Changing a nanobody against a Pseudomonas DAC domain-containing protein

Target sequence: MTCKISDFPLTLLKLTNANKKKQFTGLGIVFYNDLQSLPITALGSTATPKPELPISRIDTIACTLALLSDLQSPWHDGFHLININSQTLTHISQFLAPPLDHLPDDKSTRPSGARLMTAMLSSMVSGINCIGVLNTSGEIIIYKNGKASKEAALPYE

Starting nanobody: EVKLVESGGGLVQPGGSLRLSCAASGSIVDFVLMGWYRQTPGKQRDLVADILSNGRTSYGDSVKGRFTISRDNTKNTVYLQMNSLKPEDTAVYYCYGVDSNAPDYWGQGTQVTVSS

A model of the two together, with the target as the first chain:
């Protein structure tokens, strides 16, 4: 009997962490099933051109995401979007409008930053499978249905 | 179809060593990442180690310094040398491989038991 323990979001974030550069600012990724229902819009950009989308190779996605999230990149803000079913990067640098109607009553249980708060709340949106956050220290947090799991991503040597 | 086949599990005394192997059979696949997870009954899986196609390695905290992962890209084979084994290393060890264009590949698992 084969036990399948596949986890594309975690694997992608680990590979992205392996490719990060000195001025990596962290990133957030929306892994979606249904694009039409998502509360998103593009952020403005001061530079051109965008990377050519969609991107379907996991190693190319990881390298691209690491480059987009460097402080010098005009696309380091917002959330990047991956179609979980096709495993493709389809959008970059999106403003994600989190629903506020599920905020915890106890403010001490809320994430301390805007990226993490947005990720937690938006992970409850219909059409979103999960949201992954990779911070500057290499910590990975996956939010699914408002619940977090943490994975320490040790550096590749 | 590509299959991952583990070997090298078994029973060993504390302080002993084992070497796990995992080979891909079937079509040629260029794995960007190969590695090992382990699971004990009733617990969440642990990442043990993985290795990129360029030879860079990553280890879980509980095995760093005792385990060594390596790969042979010409054979699409990954190895895990496990030294200084402890009872808490007892688990089913699963090989996995990540291809750029396909879902992850997983082996059936091999039992490692560390007991006197």
């Amino acid at each position: 009997m084969t036990c399948k323990i596949s986890d594309f979001p975690l694997t992608l974030l680990k590979l992205t962490n392996a490719n990060k550069k000195k001025q990596f600012t962290g990133l957030g990724i929306v892994f979606y099933n249904d694009l039409q229902s998502l509360p998103i819009t593009a952020l403005g950009s001061t530079a051109t051109p965008k990377p050519e989308l969609p991107i379907s190779r996991i190693d190319t996605i990881a390298c691209t995401l690491a480059l987009l999230s460097d402080l010098q990149s005009p696309w380091h803000d917002g959330f990047h979007l991956i179609n979980i079913n096709s495993q493709t990067l389809t959008h970059i640098s999106q403003f994600l409008a989190p629903p506020l109607d599920h905020l915890p009553d106890d403010k001490s249980t809320r994430p301390s930053g805007a990226r993490l708060m947005t990720a937690m709340l938006s992970s409850m949106v219909s059409g979103i499978n999960c949201i992954g956050v990779l911070n500057t220290s290499g910590e990975i947090i996956i939010y699914k249905n408002g619940k977090a799991s943490k994975e320490a991503a040790l550096p590749y040597e | 179809e590509v299959k991952l086949v583990e070997s090298g599990g078994g029973l060993v005394q504390p302080g002993g060593s084992l070497r796990l192997s995992c080979a891909a059979s079937g079509s040629i696949v260029d794995f960007v990442l190969m590695g090992w997870y382990r699971q004990t009954p009733g617990k969440q899986r642990d990442l043990v180690a993985d290795i990129l196609s360029n030879g860079r390695t990553s280890y879980g905290d509980s095995v760093k310094g005792r385990f060594t992962i390596s790969r042979d890209n010409t054979k699409n084979t990954v190895y895990l040398q496990m030294n200084s084994l402890k009872p808490e290393d007892t688990a089913v060890y699963y090989c996995y491989g990540v291809d750029s264009n396909a879902p992850d590949y997983w082996g059936q698992g091999t039992q490692v038991t560390v007991s006197s």

The site on this DAC domain-containing protein spans the N-terminal loop, a helical surface from Phe8 to Asn19, the Arg57 to Asp59 patch, and the C-terminal tail from Leu154 to Glu157. Numbering is sequential along each chain, with no antibody scheme applied. All structures and binding effects here come from computation rather than measurement.

At the start, binder Leu33, Asp50, Leu52, Arg56 and Ser58 surround target Tyr156. In CDR3, Val98 rests against target Thr11 and Ile58, and Ser100 meets the Arg57 patch. Binder Arg45, Asp50 and Lys64 form salt bridges with target Asp7, Lys14 and Glu157, respectively. Each mutant is made from and compared with the best design so far, called the reference.

The first change to the binder is Ser58Tyr, in CDR2, and the predicted outcome for binding is a decline. The serine hydrogen-bonds to the backbone of target Leu154 and lies against target Tyr156. The mutant cannot be placed reliably, so it is only an inference that, in this pose, a large ring fails to replace that short hydrogen bond.

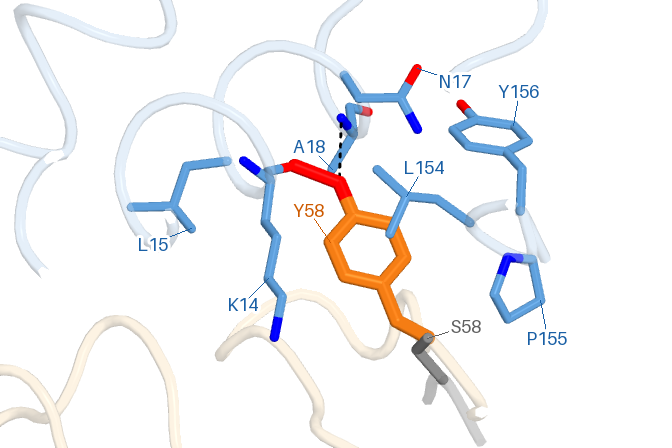
Ser58Tyr near target Leu154, Pro155 and Tyr156, with the old side chain gray, the new one orange and target residues blue. Each close-up shows one of several predicted models, with close polar atoms joined by dashes; the text goes by what most predictions agree on, which may be fewer bonds.

For Leu33Thr, in CDR1, the predicted outcome is a loss of affinity. Leucine contacts the ring of target Tyr156, and the shorter, more polar threonine probably covers it less well, although the mutant gives no trustworthy pose to check.

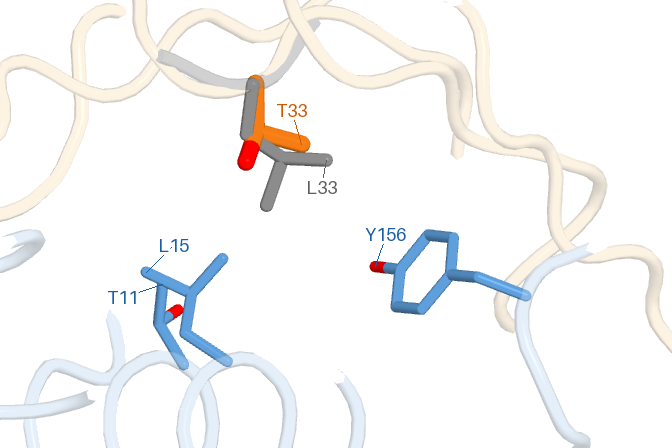
Leu33Thr laid onto the earlier design's pose, with target Thr11, Leu15 and Tyr156.

With Ser100Tyr introduced in CDR3, predicted affinity falls sharply. The serine hydrogen-bonds to target Arg57 and Asp59 while its backbone pairs with target Ile58. The mutant's placement is uncertain, but an aromatic ring may be too bulky where the two backbones approach so closely.

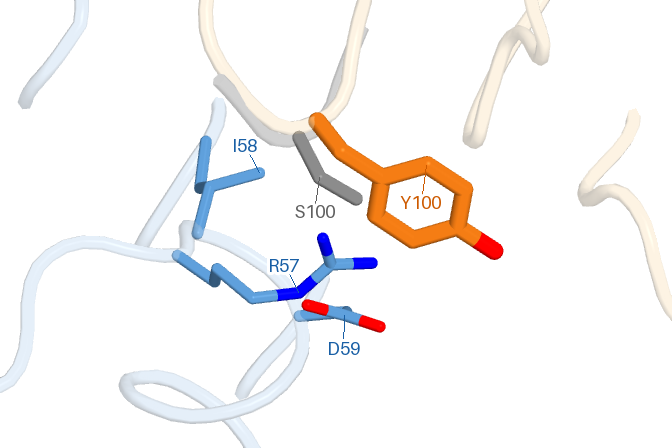
Ser100Tyr beside target Arg57, Ile58 and Asp59.

Ser58Asp is computed to be a large regression from the reference. No dependable pose emerges. Aspartate cannot donate a hydrogen bond as serine can, and it may bring an unwelcome negative charge up to the backbone of target Leu154.

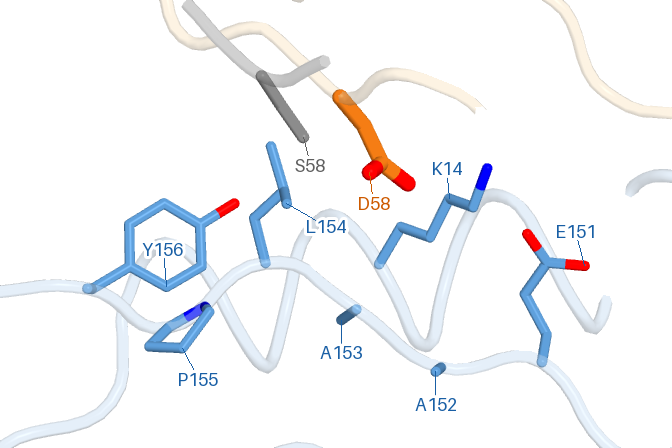
Ser58Asp with target Lys14 and the stretch from Glu151 to Tyr156.

Ser58Tyr+Ala102Lys yields a much looser binder in the prediction. The serine's bond to target Leu154 is again removed, and a long cation replaces a CDR3 alanine that only grazes target Gln87. The pair fares worse than Ser58Tyr alone, suggesting that lysine adds a cost, but the complex is too uncertain to show how.

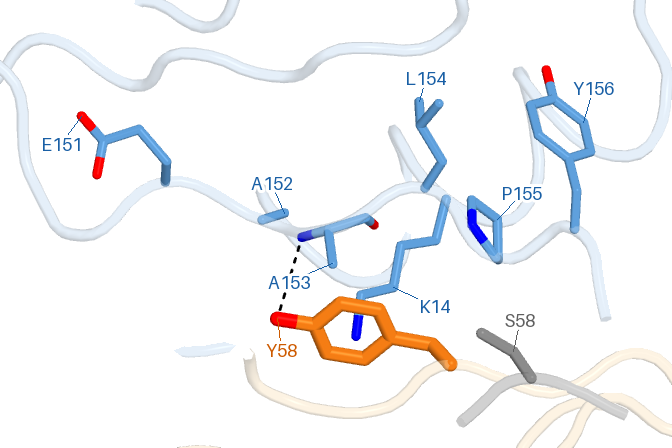
The Ser58Tyr change of this pair, with target Lys14 and Glu151 to Tyr156.

The next change is Tyr59Phe, in CDR2, and predicted binding stays about the same. Either ring makes only marginal contact with target Leu154, so the hydroxyl seems to matter little. The reference keeps its tyrosine.

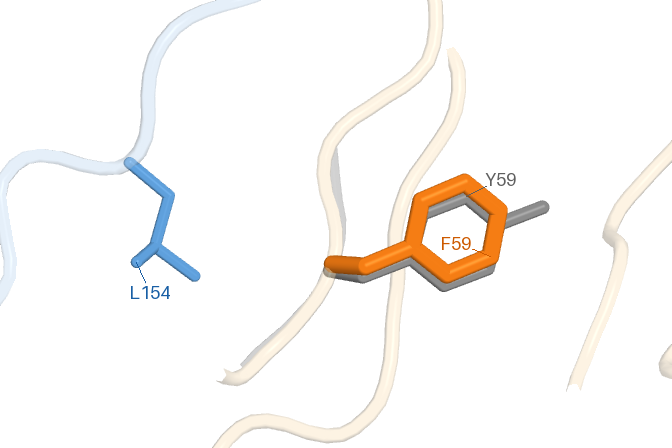
Tyr59Phe near target Leu154.

For Val32Ile+Asp50Glu, the prediction is a large loss of affinity. Binder Val32 leans on target Asp59, while Asp50 bridges to target Lys14 and hydrogen-bonds to target Tyr156. Both changes preserve chemistry while adding a carbon, which may upset a close fit. The mutant has no clear placement, and neither change can be blamed individually.

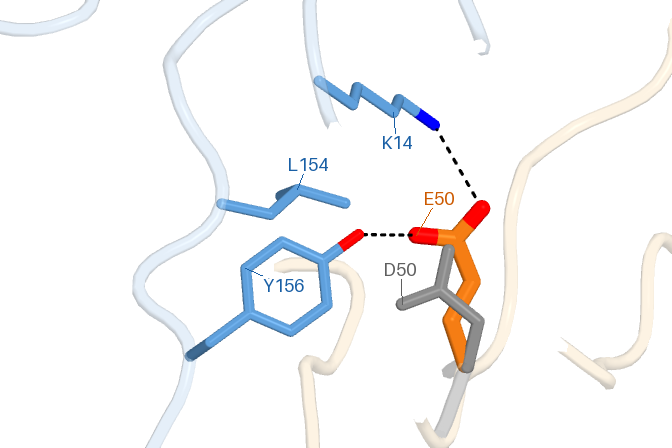
The Asp50Glu change, with target Lys14, Leu154 and Tyr156.

With Val32Arg+Ala102Ser introduced, modelled affinity drops steeply. Arginine might look like a partner for target Asp59, which the valine touches, but no credible pose supports that pairing. Losing a compact hydrophobic side chain is a plausible cause, though the serine replacing alanine near target Gln87 could also contribute.

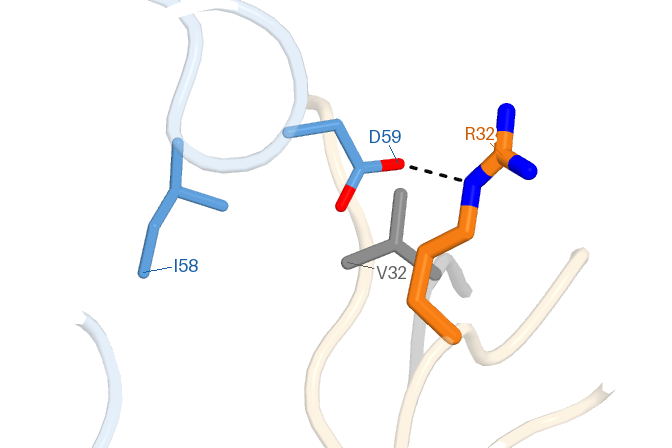
The Val32Arg change, with target Ile58 and Asp59.

Arg56Ala, in CDR2, is predicted to be a major step down from the reference. The arginine hydrogen-bonds to the backbones of target Ala18 and Tyr156 and lies along Tyr156 and Glu157. Alanine cannot span helix and tail in this way, which likely explains why the mutant finds no well-defined position.

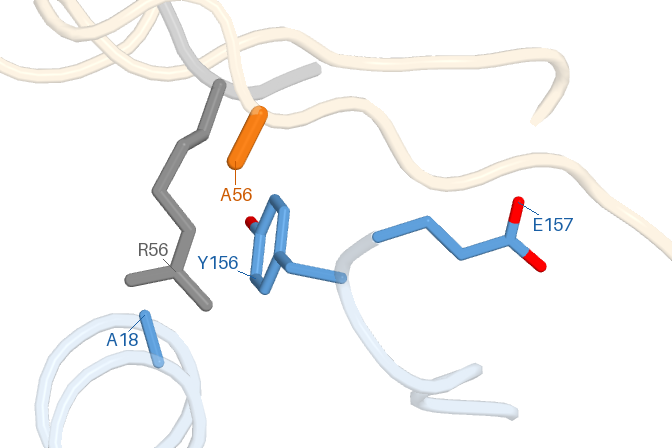
Arg56Ala with target Ala18, Tyr156 and Glu157.

Ser100Val+Pro103Tyr, applied to what is still the starting design, yields a tighter predicted binder and becomes the reference. Valine gives up the serine's hydrogen bonds to target Arg57 and Asp59, but sits against both and retains the backbone bond to Ile58. Binder Pro103 has no steady contact, whereas tyrosine reaches target Cys3 and Lys4.

The pose also shifts. Binder Val32 gains target Leu15, Val98 gains target Ile5, and Ala102 pairs its backbone with that same isoleucine. In exchange, binder Leu33 leaves target Tyr156, Asp50 loses its bridge to target Lys14, and Ser58 loses its bond to target Leu154. Better engagement of the target's N-terminal loop may drive the gain, but the credit belongs to the pair.

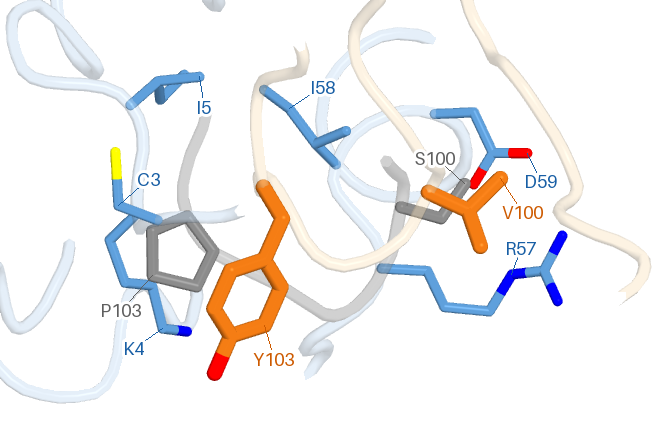
Ser100Val+Pro103Tyr with target Cys3 to Ile5 and Arg57 to Asp59.

Ser58Tyr is now made on this reference, and the predicted outcome is an improvement, which is carried forward. Serine here touches only target Tyr156, while tyrosine covers Leu154, Pro155 and Tyr156. Salt bridges register from binder Asp30 to target Arg57 and, as at the start, from binder Lys64 to target Glu157, while Ala102 loses contact with target Ile58. The same change hurts in the starting design. Presumably the shifted pose accommodates the ring, and the serine no longer has a hydrogen bond to forfeit.

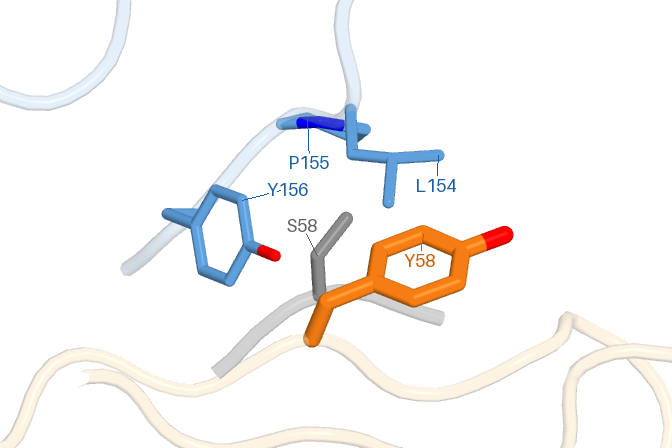
Ser58Tyr with target Leu154, Pro155 and Tyr156.

For Asp30Arg, in CDR1, the expected result is a loss of affinity. Arginine finds a salt bridge with target Asp59, and binder Ala102 regains target Ile58. However, the aspartate's attraction to target Arg57 becomes a close encounter of positive charges, which appears to outweigh those gains.

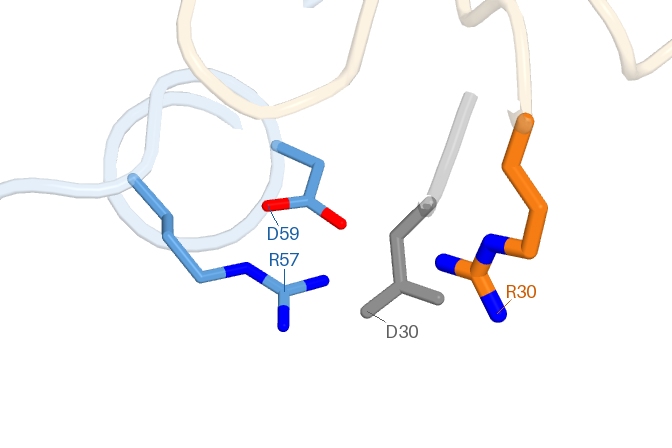
Asp30Arg with target Arg57 and Asp59.

With Asn54Tyr+Tyr105His introduced, computed affinity falls. In CDR2, a glancing contact with target Asn19 becomes a hydrogen bond from the new tyrosine. In CDR3, histidine rests on target Thr2 as the old tyrosine does. These contacts do not explain the decline.

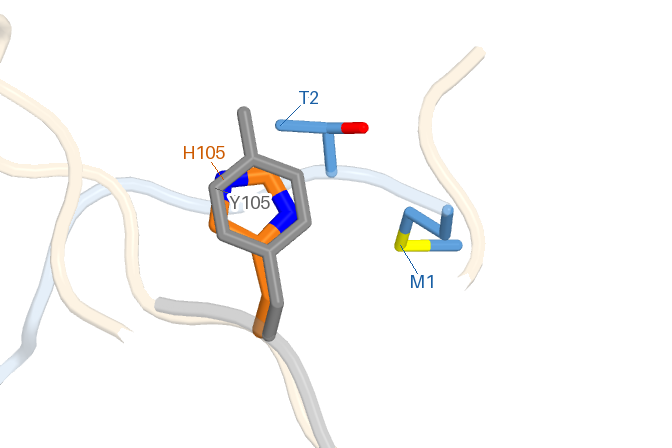
The Tyr105His change, with target Met1 and Thr2.

Asp104Glu, in CDR3, comes out about level with the reference in predicted binding and is not kept. Both residues touch target Ile5 and bond to Cys3 backbone to backbone, an interaction that should care little about side-chain length. Elsewhere, binder Val32 picks up target Ile58 and Asp30 loses its bridge to target Arg57.

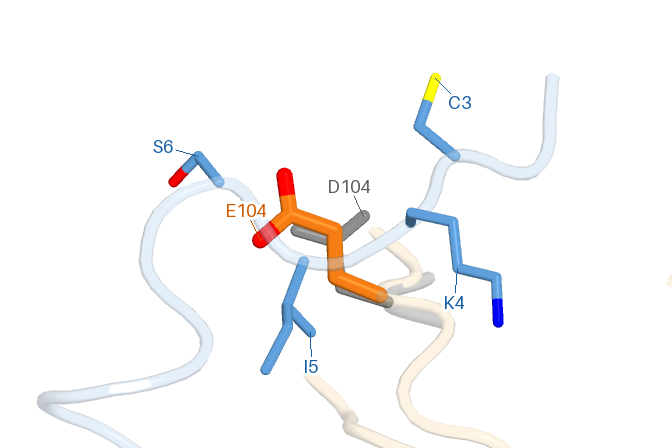
Asp104Glu with target Cys3, Lys4, Ile5 and Ser6.

Val32Pro yields a far looser binder in the model. Proline keeps the contact with target Asp59 but loses target Leu15. That hydrophobic contact may be important, and proline could also distort CDR1 by restricting its backbone and removing an amide hydrogen.

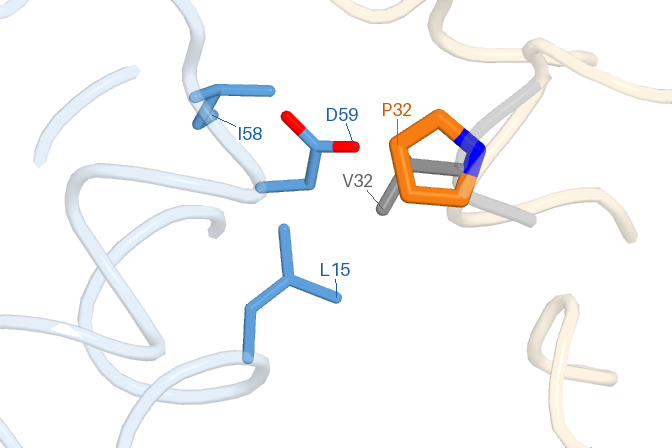
Val32Pro with target Leu15, Ile58 and Asp59.

Another change is Thr57Ile, in CDR2, and predicted binding is essentially unchanged, so threonine stays. The hydrogen bond to target Glu157 runs between backbones and survives, which probably explains the tolerance. Binder Leu52 gains contact with target Leu15 without evident benefit.

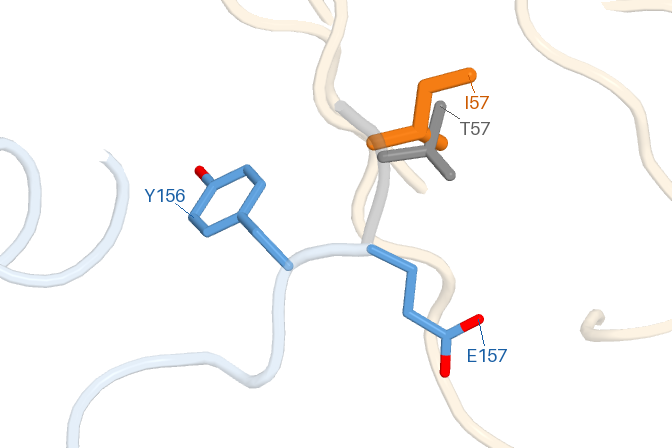
Thr57Ile with target Tyr156 and Glu157.

For Val100Gln+Ala102Asp, the predicted outcome is a large loss of affinity. Glutamine retains target Arg57 and Ile58 but loses Asp59. Aspartate still touches target Phe8 and bonds to its backbone, but gives up both the backbone bond and the packing with Ile5. Binder Val98 also leaves target Ile5, and Tyr103 leaves target Thr2 and Cys3. CDR3 seems to peel away from the N-terminal loop, and new contacts from binder Val32 to target Ile58 and from Leu52 to target Leu15 do not compensate. Either change could be responsible.

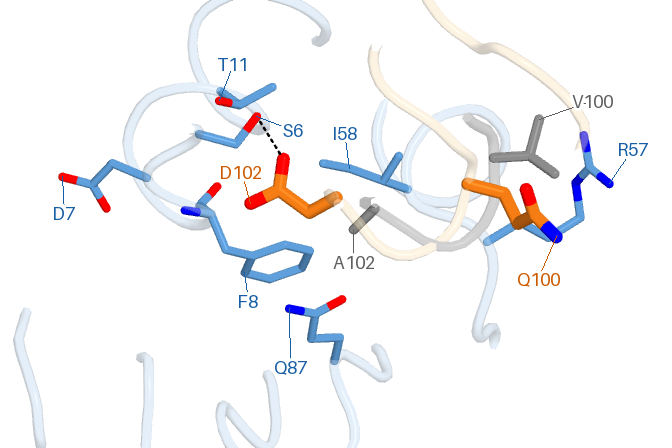
Val100Gln+Ala102Asp with target residues including Asp7, Phe8, Arg57 and Ile58.

With Val98Ile introduced in CDR3, predicted affinity rises, and the change is kept. Both side chains sit against target Ile5. The extra carbon may fill that hydrophobic contact more fully, though the contacts themselves show no difference.

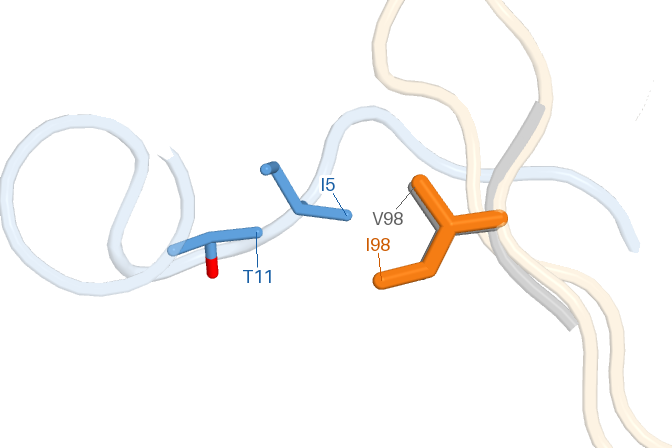
Val98Ile with target Ile5 and Thr11.

The best design overall carries Ser58Tyr+Val98Ile+Ser100Val+Pro103Tyr. It is predicted to bind far better than the start, with moderate confidence in the modelled interface.

Final sequence: EVKLVESGGGLVQPGGSLRLSCAASGSIVDFVLMGWYRQTPGKQRDLVADILSNGRTYYGDSVKGRFTISRDNTKNTVYLQMNSLKPEDTAVYYCYGIDVNAYDYWGQGTQVTVSS

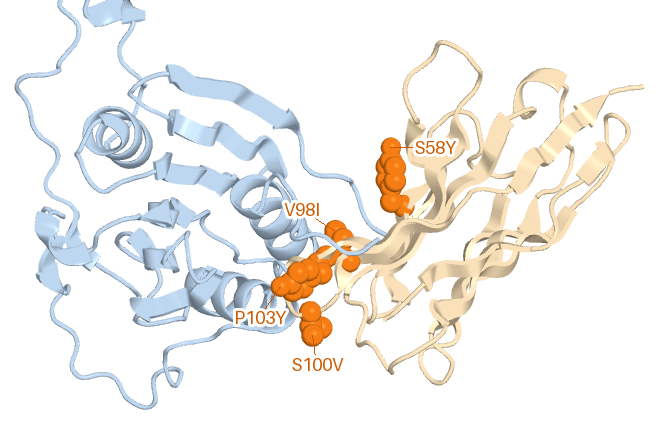
The final complex, with the target pale blue, the binder pale orange and side chains that differ from the start as orange spheres.

The predictions favor a binder that holds both ends of the target chain. At the N-terminal loop, that means backbone pairing from binder Ala102 and Asp104 to target Ile5 and Cys3, supported by a hydrophobic isoleucine at 98. A compact valine at 100, against the target's Arg57 patch, and an aromatic tyrosine at 103 are favored together. At the C-terminal tail, target Tyr156 is the hub, held by binder Asp50, Leu52, the long hydrogen-bonding Arg56 and, once the CDR3 pair is in place, a tyrosine at 58. In CDR1, the predictions prefer an acid at 30, facing target Arg57, and a small hydrophobic valine at 32, against target Leu15.

On the binder, they argue against arginine at 30, proline at 32 and, in the starting pose, threonine at 33, alanine at 56, aspartate at 58 or tyrosine at 100. Charged residues at 102 and a longer acid at 50 are suspect too, although they appear only in paired changes. The changes tried at 57, 59 and 104, where contact is marginal or relies on the backbone, make little predicted difference.